The target is a bacterial deaminase.

Target sequence: MKTSVFVGCSLDGFIARPDGTLDWLMGTPEPGSPPPEHGYDAFMAGIDTVLMGRKTFETVLAMGIWPYAGKRVAVLSTTLAALPDSVAGKAELQRGPVAALAAQLAAGGCQGLYVDGGATIQAFLRAGLVDEITISRLPVLIGSGIALFGALPHDVKLEHQRTKVYEGGMVQSAYRVVRPT

Starting minibinder sequence: SKDKVKDLEFTLRLFLLAAQGAMFAVLYQVRKETKEKDPNISKEELRKIIYEKQDEFMEKLKELIEKIKKEN

Backbone model:
């Protein structure tokens, strides 16, 4: 099983402004600018399961569009007893430590896991469960904000895999996580 | 105290990183469905539709962010 992260940040390493807005992450309405989801389709081609937190899941439902057709969706929550009936057959509730969850998904046939969710990403990084990180760096300094990664108990060594430069100056790089043996 | 500020920042980081991924998923799906329904759509009209959906996502996200701030 390969566990992957797909994230964007400012050149100076922030995922959001201090107030939580993401306007700087998205492309501008300028003619010729690439769509804000650039490279997502290629990334998702290797994914069979998406893992996300409850609040992210609820935000997706509120949009009135289901973007995970053909994917398993696991919703990680310690507070939900059940998912709404409206998503029966679309998503499954999961609990427990992330290492046990990762093992269960792999045993259940998951080959490509997309970890979506800061709590989930941070927990997977701290447990050494992330295999690949794809980072889109936008050509903007925002000077302050919410940092992409929190504190780690140890440095996480990365091996560069590929880089693509998009029109408008976004640089997207993929890194394999080097795991201690 | 200063610990409450760090707790809020930590909570927002985790939530916003997750929300970012969901936003990309929604925008990609909107692009795909729009092109299937109108294969001759102009690049500029498609971009307009995608940015309108982004604004909708951001409005819902703002509501959740304010709830997180009030709980802290």
């Amino acid at each position: 099983m390969k566990t992957s992260v797909f994230v964007g940040c400012s050149l100076d390493g922030f995922i959001a402004r201090p107030d939580g807005t993401l306007d700087w992450l998205m492309g501008t309405p300028e003619p010729g600018s690439p769509p804000p989801e650039h490279g997502y389709d290629a990334f998702m081609a290797g994914i069979d399961t998406v893992l996300m937190g409850r609040k992210t899941f609820e935000t997706v439902l509120a949009m009135g569009i289901w973007p995970y057709a053909g994917k398993r969706v696991a919703v990680l929550s310690t507070t939900l007893a059940a998912l709404p009936d409206s998503v029966a057959g679309k998503a499954e509730l999961q609990r427990g430590p992330v290492a046990a969850l990762a093992a269960q998904l792999a045993a259940g046939g998951c080959q490509g896991l997309y970890v979506d969710g800061g709590a989930t990403i941070q927990a997977f990084l701290r447990a050494g469960l992330v295999d690949e990180i794809t980072i889109s760096r936008l050509p903007v300094l925002i000077g302050s904000g919410i940092a992409l990664f929190g504190a780690l108990p140890h440095d996480v060594k990365l091996e560069h895999q590929r880089t693509k430069v998009y029109e408008g100056g976004m640089v997207q790089s993929a890194y394999r996580v080097v795991r201690p043996t | 105290s200063k610990d409450k500020v760090k707790d809020l920042e930590f909570t927002l980081r985790l939530f916003l990183l997750a929300a970012q991924g969901a936003m990309f998923a929604v925008l990609y799906q909107v692009r795909k469905e729009t092109k299937e329904k109108d294969p001759n759509i102009s690049k500029e009209e498609l971009r307009k539709i995608i940015y309108e959906k982004q604004d909708e996502f951001m409005e819902k996200l703002k509501e959740l962010i304010e709830k997180i701030k009030k709980e802290n």

All structures and outcomes here are computed predictions, not laboratory measurements.

Round 1 changes Ile65 to Thr in the binder's second helix, and the variant ranks level with the starting design. Isoleucine rests against the target's Gly20, while the smaller, polar threonine meets both Gly20 and Asp19. This contact apparently does not require a fully hydrophobic side chain. The starting sequence remains the working design.

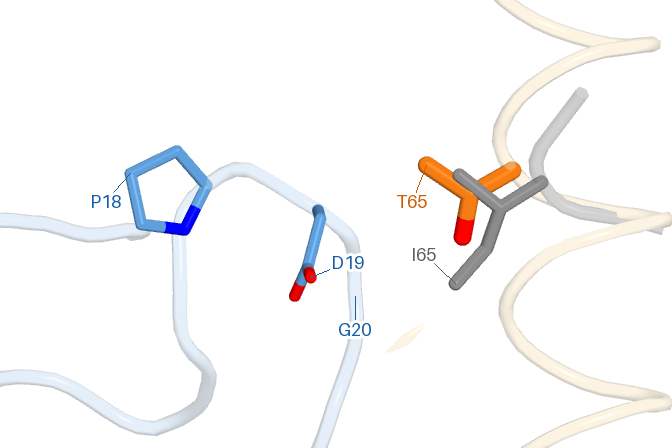
Binder Ile65 to Thr, with the old side chain in gray, the new one in orange, and target Pro18, Asp19 and Gly20 in blue. The close-ups each come from a single predicted structure, whose polar contacts are dashed; a bond that most other predictions lack is treated as absent in the text.

Round 2 pairs Ala22 to Arg with Val26 to Gly in the binder's first helix, and the result is a large predicted loss. Beforehand, the backbone of Ala22 hydrogen-bonds to target Asp116, and Val26 lies against target Met63. The variant cannot be placed reliably on the target, so its contacts are unknown. Arginine may be too bulky here, and glycine gives up a hydrophobic side chain while tending to loosen a helix. Either could be responsible, and neither is kept.

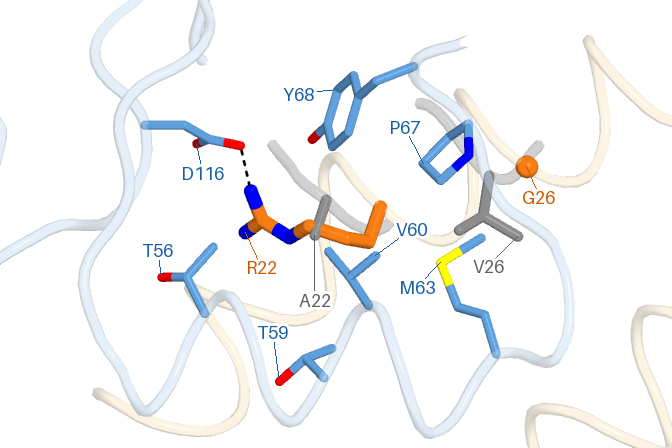
Binder Ala22 to Arg and Val26 to Gly, with target residues including Thr59, Met63 and Asp116.

In round 3, Arg31 to Ala in the first helix is predicted to be harmless. Arginine forms a salt bridge with target Glu37, whereas alanine has no lasting contact with the target. The bridge seems to contribute little, as is common when water competes for the charges. With no gain from the edit, the working design retains Arg31.

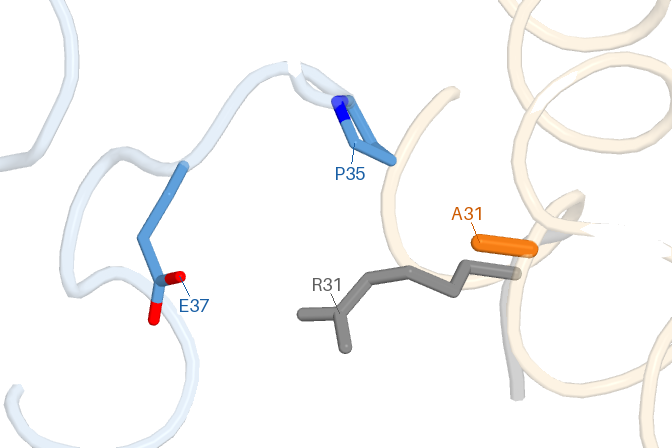
Binder Arg31 to Ala, beside target Pro35 and Glu37.

Round 4 shortens Leu64 to Ala in the second helix, leaving computed binding about the same. Both side chains only graze target Thr59, so the leucine probably has little interface packing to lose. The edit is set aside.

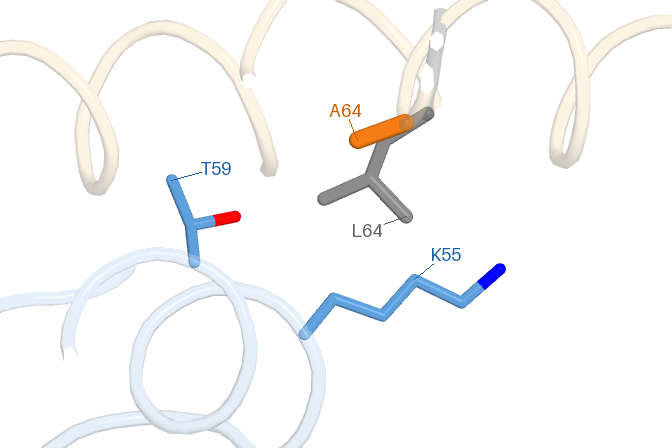
Binder Leu64 to Ala, near target Lys55 and Thr59.

Round 5, Leu16 to Ile in the first helix, scores on a par with the working design. Leucine contacts target Ile15, and isoleucine adds target Ala16 and Gly20. Nearby, however, binder Leu17 loses target Leu148 and binder Ala18 loses target Gly117. The new branching appears to redistribute the packing without improving it, and Leu16 stays.

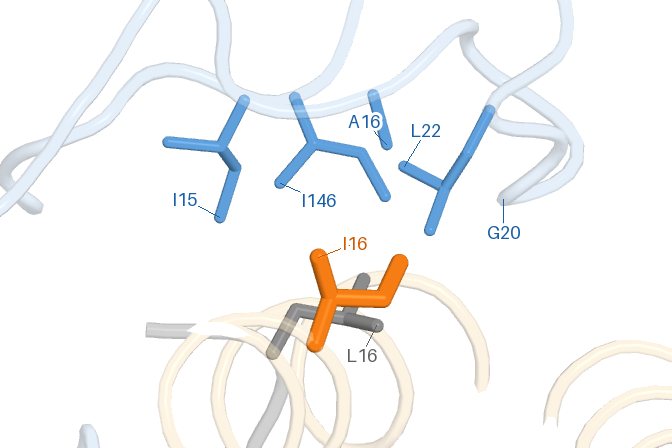
Binder Leu16 to Ile, with target residues including Ile15, Ala16 and Gly20.

Round 6 changes Phe10 to Glu in the first helix and brings a predicted gain. Phenylalanine has no consistent partner on the target, while glutamate lightly brushes target Gln122 and Gly150. Binder Arg13, a helical turn away, also trades its hydrogen bond to the backbone of target Ala147 for one to Gln122. A charged residue may suit this edge of the interface better than a ring with nothing to pack against, and it may help orient the arginine. Glu10 enters the working design.

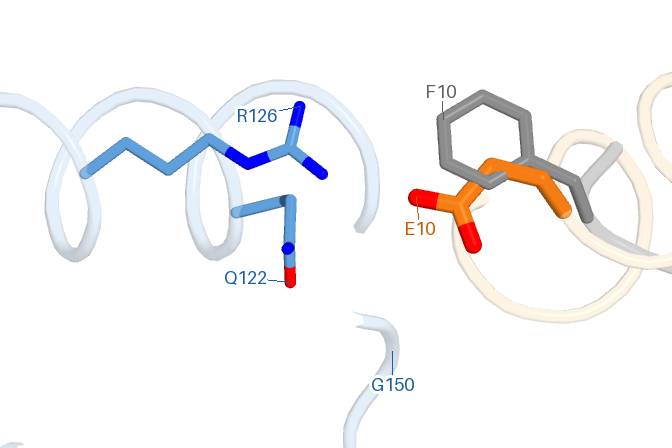
Binder Phe10 to Glu, near target Gln122, Arg126 and Gly150.

With Ala18 to Leu in round 7, computed binding goes down. This first-helix alanine sits against target Thr56, and leucine extends to target Met52, Gly53, Asp116 and Gly117 as well. Meanwhile, binder Arg13 loses its hydrogen bond to target Gln122. More contact need not mean a better fit: the larger side chain probably crowds this spot and shifts the helix. The edit is dropped.

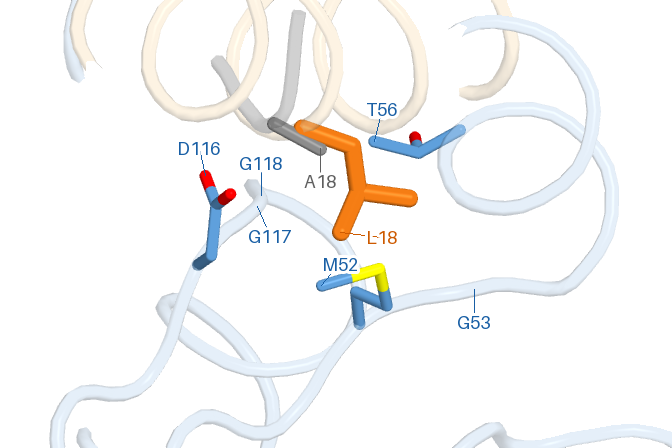
Binder Ala18 to Leu, among target Met52, Gly53, Thr56, Asp116, Gly117 and Gly118.

Round 8 trims Ile50 to Val in the second helix, and the ranking holds steady. In the working design, isoleucine only skims target Pro35, and valine makes no persistent contact. So marginal an interaction seems dispensable, but removing it offers no advantage, and Ile50 remains.

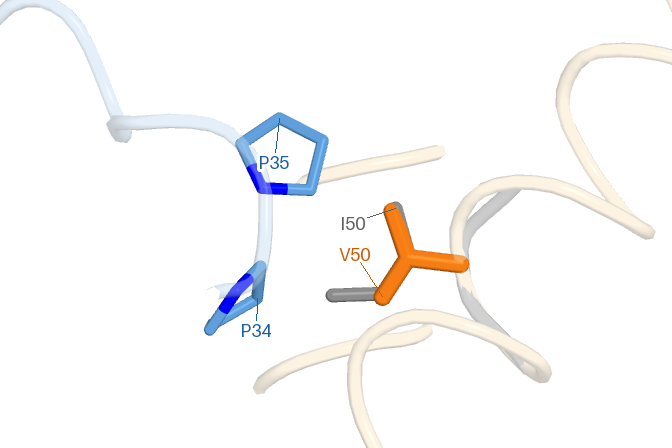
Binder Ile50 to Val, beside target Pro34 and Pro35.

In round 9, Glu44 to Gln in the second helix is predicted to be neutral. Glutamate makes glancing contact with target Gly32, and glutamine has no stable partner. The negative charge forms no salt bridge with the target, which may explain why removing it matters little. The working design is unchanged.

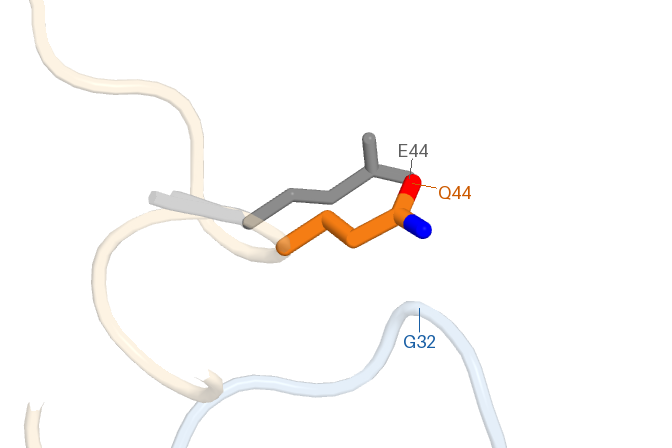
Binder Glu44 to Gln, near target Gly32.

Round 10 changes Arg47 to Val, also in the second helix, with neither a predicted gain nor a loss. Arginine hydrogen-bonds to the backbone of target Ser33 and lies along Ser33 and Pro34. Valine gives up these contacts and settles against target Pro35. This proline-rich target loop seems to accept quite different neighbors, and the edit is not carried forward.

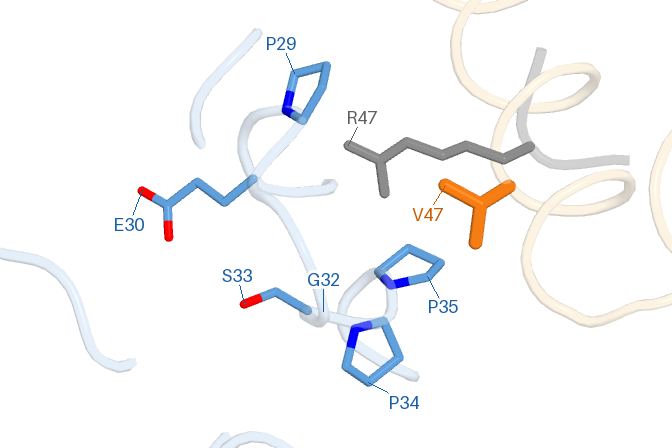
Binder Arg47 to Val, with target residues including Ser33, Pro34 and Pro35.

Round 11 changes Ala18 to Gly, and the variant scores far above the working design. Alanine presses its methyl group against target Thr56, whereas glycine only lightly touches target Thr56, Asp116, Gly117 and Gly118. Little else changes, so the contacts alone do not explain the size of the effect. The order of the variants is more informative: glycine ranks above alanine, and alanine above leucine. The helix probably passes so close to the target that even a methyl group is in the way, enough to outweigh glycine's usual cost to helix stability. Gly18 is kept alongside Glu10.

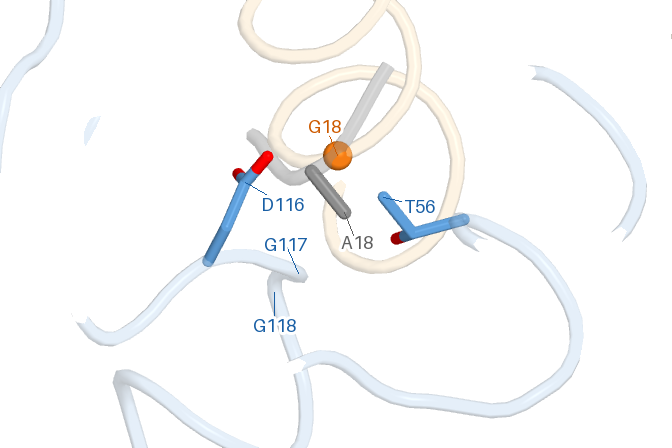
Binder Ala18 to Gly, facing target Thr56, Asp116, Gly117 and Gly118.

Round 12 combines Leu14 to Trp with Ala25 to Gln in the first helix, and the pair ranks far worse. Leu14 lies against target Gly118 and Ala119, with a backbone-to-backbone hydrogen bond to Gly118. Tryptophan preserves that bond but leaves Ala119 and hydrogen-bonds to target Gln122, while binder Arg13 loses its own bond to Gln122. Gln25 keeps alanine's contacts with target Tyr40, Pro67 and Tyr68 and adds hydrogen bonds to the tyrosines. The new bonds may fail to repay the cost of extra bulk in snug sites, although the two edits cannot be judged separately. Both are discarded.

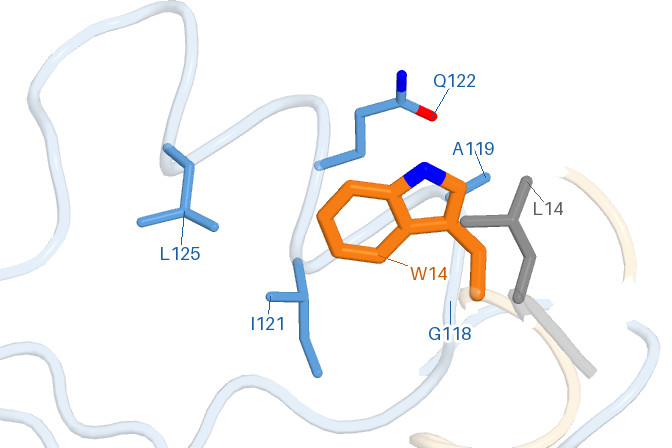
Binder Leu14 to Trp, with target residues including Gly118, Ala119 and Gln122.

Round 13 combines Ala22 to Val with Tyr28 to Ser in the first helix, and computed binding goes up. In the working design Ala22 contacts target Thr59, and valine reaches Val60 in the same target helix as well. Tyr28 leans on target Tyr40 and Asp41, while serine stays against Tyr40 and hydrogen-bonds to Asp41. Binder Arg31 also gains a salt bridge to Asp41, and binder Val26 meets target Pro67. Valine may fill a small hydrophobic space, and serine may open the aspartate to polar partners, but neither edit is tested alone. Both join the working design.

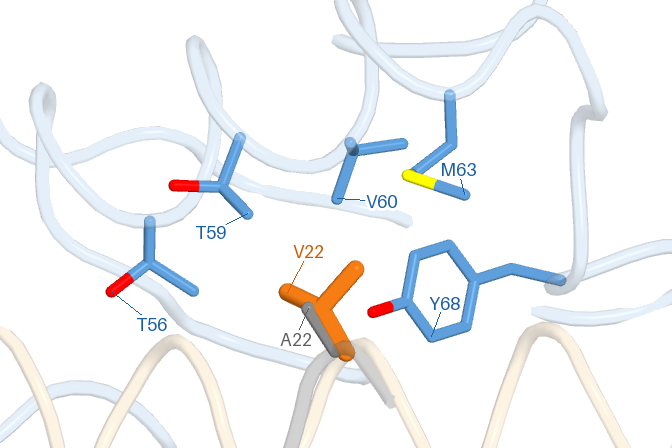
Binder Ala22 to Val, among target Thr56, Thr59, Val60, Met63 and Tyr68.

In round 14, Ile65 to Gln scores about the same as the working design. Isoleucine's packing against target Gly20 gives way to faint contact with target Asp19 and Gly20. As with threonine earlier, a polar replacement makes little difference, suggesting a tolerant position. Ile65 is retained.

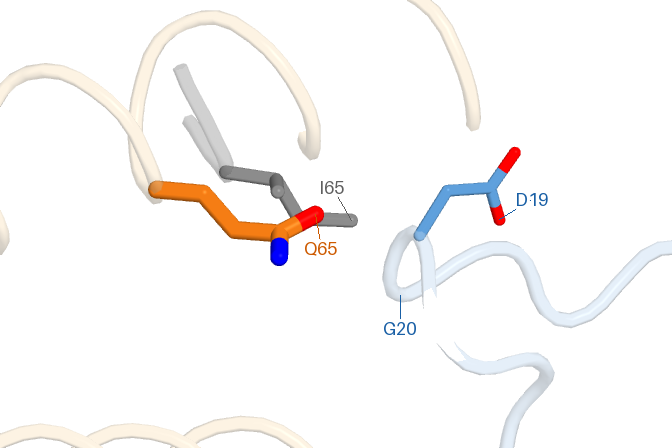
Binder Ile65 to Gln, beside target Asp19 and Gly20.

Round 15 makes the first-helix edits Leu14 to Thr and Gly21 to Lys, which together are predicted to be very harmful. Threonine keeps the backbone hydrogen bond to target Gly118 but loses leucine's contact with Ala119. Gly21 just brushes target Tyr40, Tyr114 and Asp116, whereas lysine forms a salt bridge with Asp116 and a hydrogen bond to the backbone of target Phe6. Elsewhere, binder Arg13 loses its hydrogen bonds to target Gln122 and the Leu148 backbone. A long side chain in place of glycine may displace the helix despite the attractive charge pairing, though reduced packing at binder position 14 could also be responsible. Neither edit is adopted.

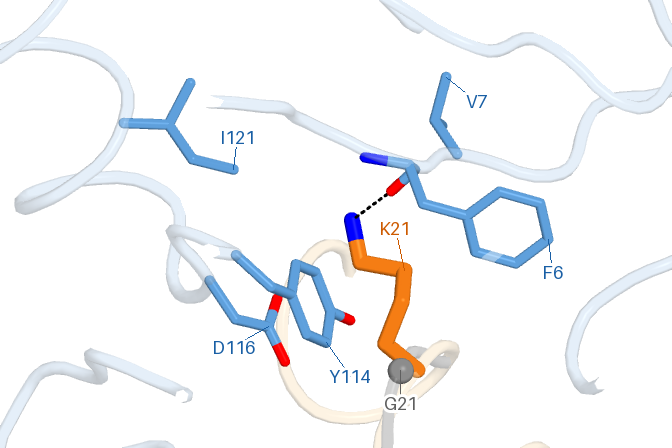
Binder Gly21 to Lys, with target residues including Phe6, Tyr114 and Asp116.

Round 16 changes Asp55 to Ser in the second helix, and computed binding is essentially unchanged. Aspartate has no regular contact with the target, and serine only grazes target Met26, so the position seems peripheral. The salt bridge between binder Arg31 and target Asp41 disappears without evident cost. Asp55 stays.

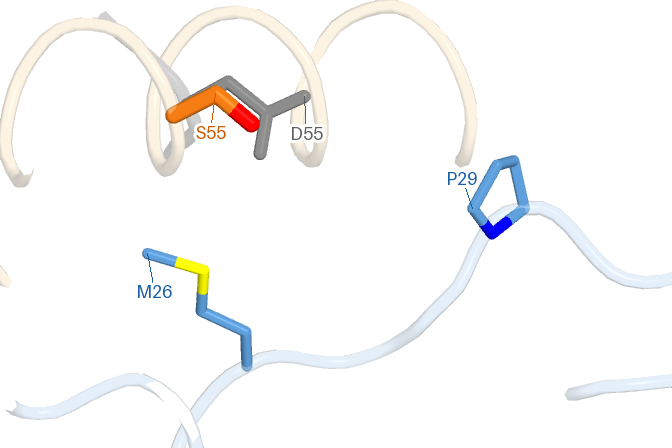
Binder Asp55 to Ser, near target Met26 and Pro29.

In round 17, Lys69 to Ser near the end of the second helix ranks level with the working design. Lysine comes just within reach of target Asp19 without forming a salt bridge, and serine makes no sustained contact. The nearby opposite charges appear to add little, and the edit is not kept.

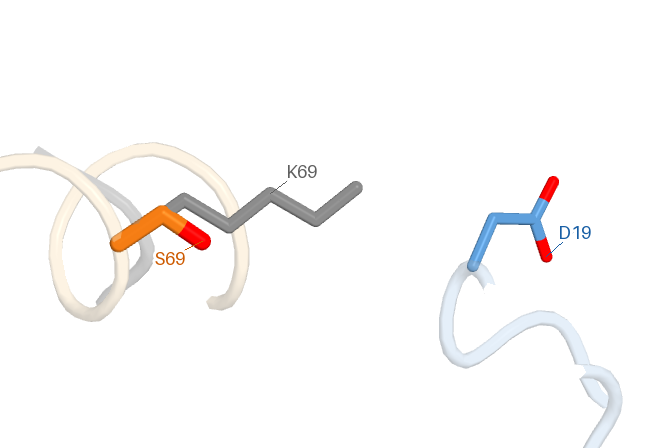
Binder Lys69 to Ser, near target Asp19.

The best design overall is the one from round 13, carrying Phe10 to Glu, Ala18 to Gly, Ala22 to Val and Tyr28 to Ser. It ranks far better than the start, and its interface is predicted with confidence.

Final sequence: SKDKVKDLEETLRLFLLGAQGVMFAVLSQVRKETKEKDPNISKEELRKIIYEKQDEFMEKLKELIEKIKKEN

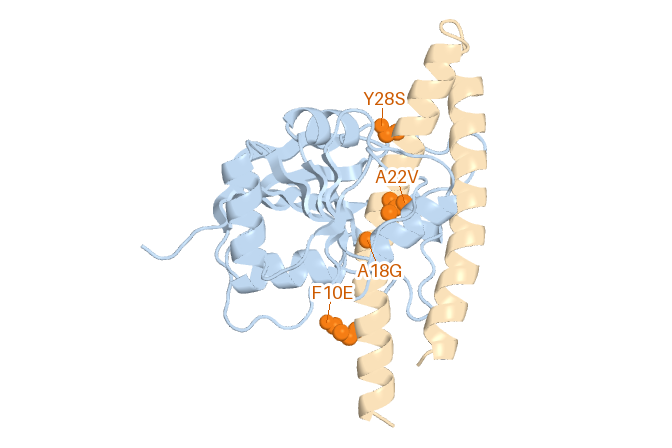
The whole final complex, with the target in pale blue, the binder in pale orange, and the side chains that differ from the start as orange spheres.

Against this target, the predictions favor a binder whose first helix lies close to the surface, with side chains sized to the available room. The clearest preference is for glycine at binder position 18, opposite target Thr56 and the loop from Asp116 to Gly118. Paired edits give less direct support for keeping binder Gly21 and Ala25 small, with medium-sized hydrophobic residues at Leu14, against target Gly118 and Ala119, and at Val26, against target Met63 and Pro67. Binder Val22 and Ser28 are favored as a pair, offering modest hydrophobic bulk to target Thr59 and Val60 and a small hydrogen-bonding group to target Asp41. At binder position 10, glutamate is preferred to phenylalanine.

Binder Arg13, Leu17, Gln20 and Phe24 supply further hydrogen bonds and packing in the modelled interface, as do the aromatic contacts of Tyr51 and Phe57 in the second helix, although no round tests them. Binder positions 16, 31, 44, 47, 50, 55, 64, 65 and 69 tolerate the replacements tried without a predicted gain. What the predictions chiefly disfavor is large side chains along the close-fitting face of the first helix, even when they add packing, hydrogen bonds or a salt bridge.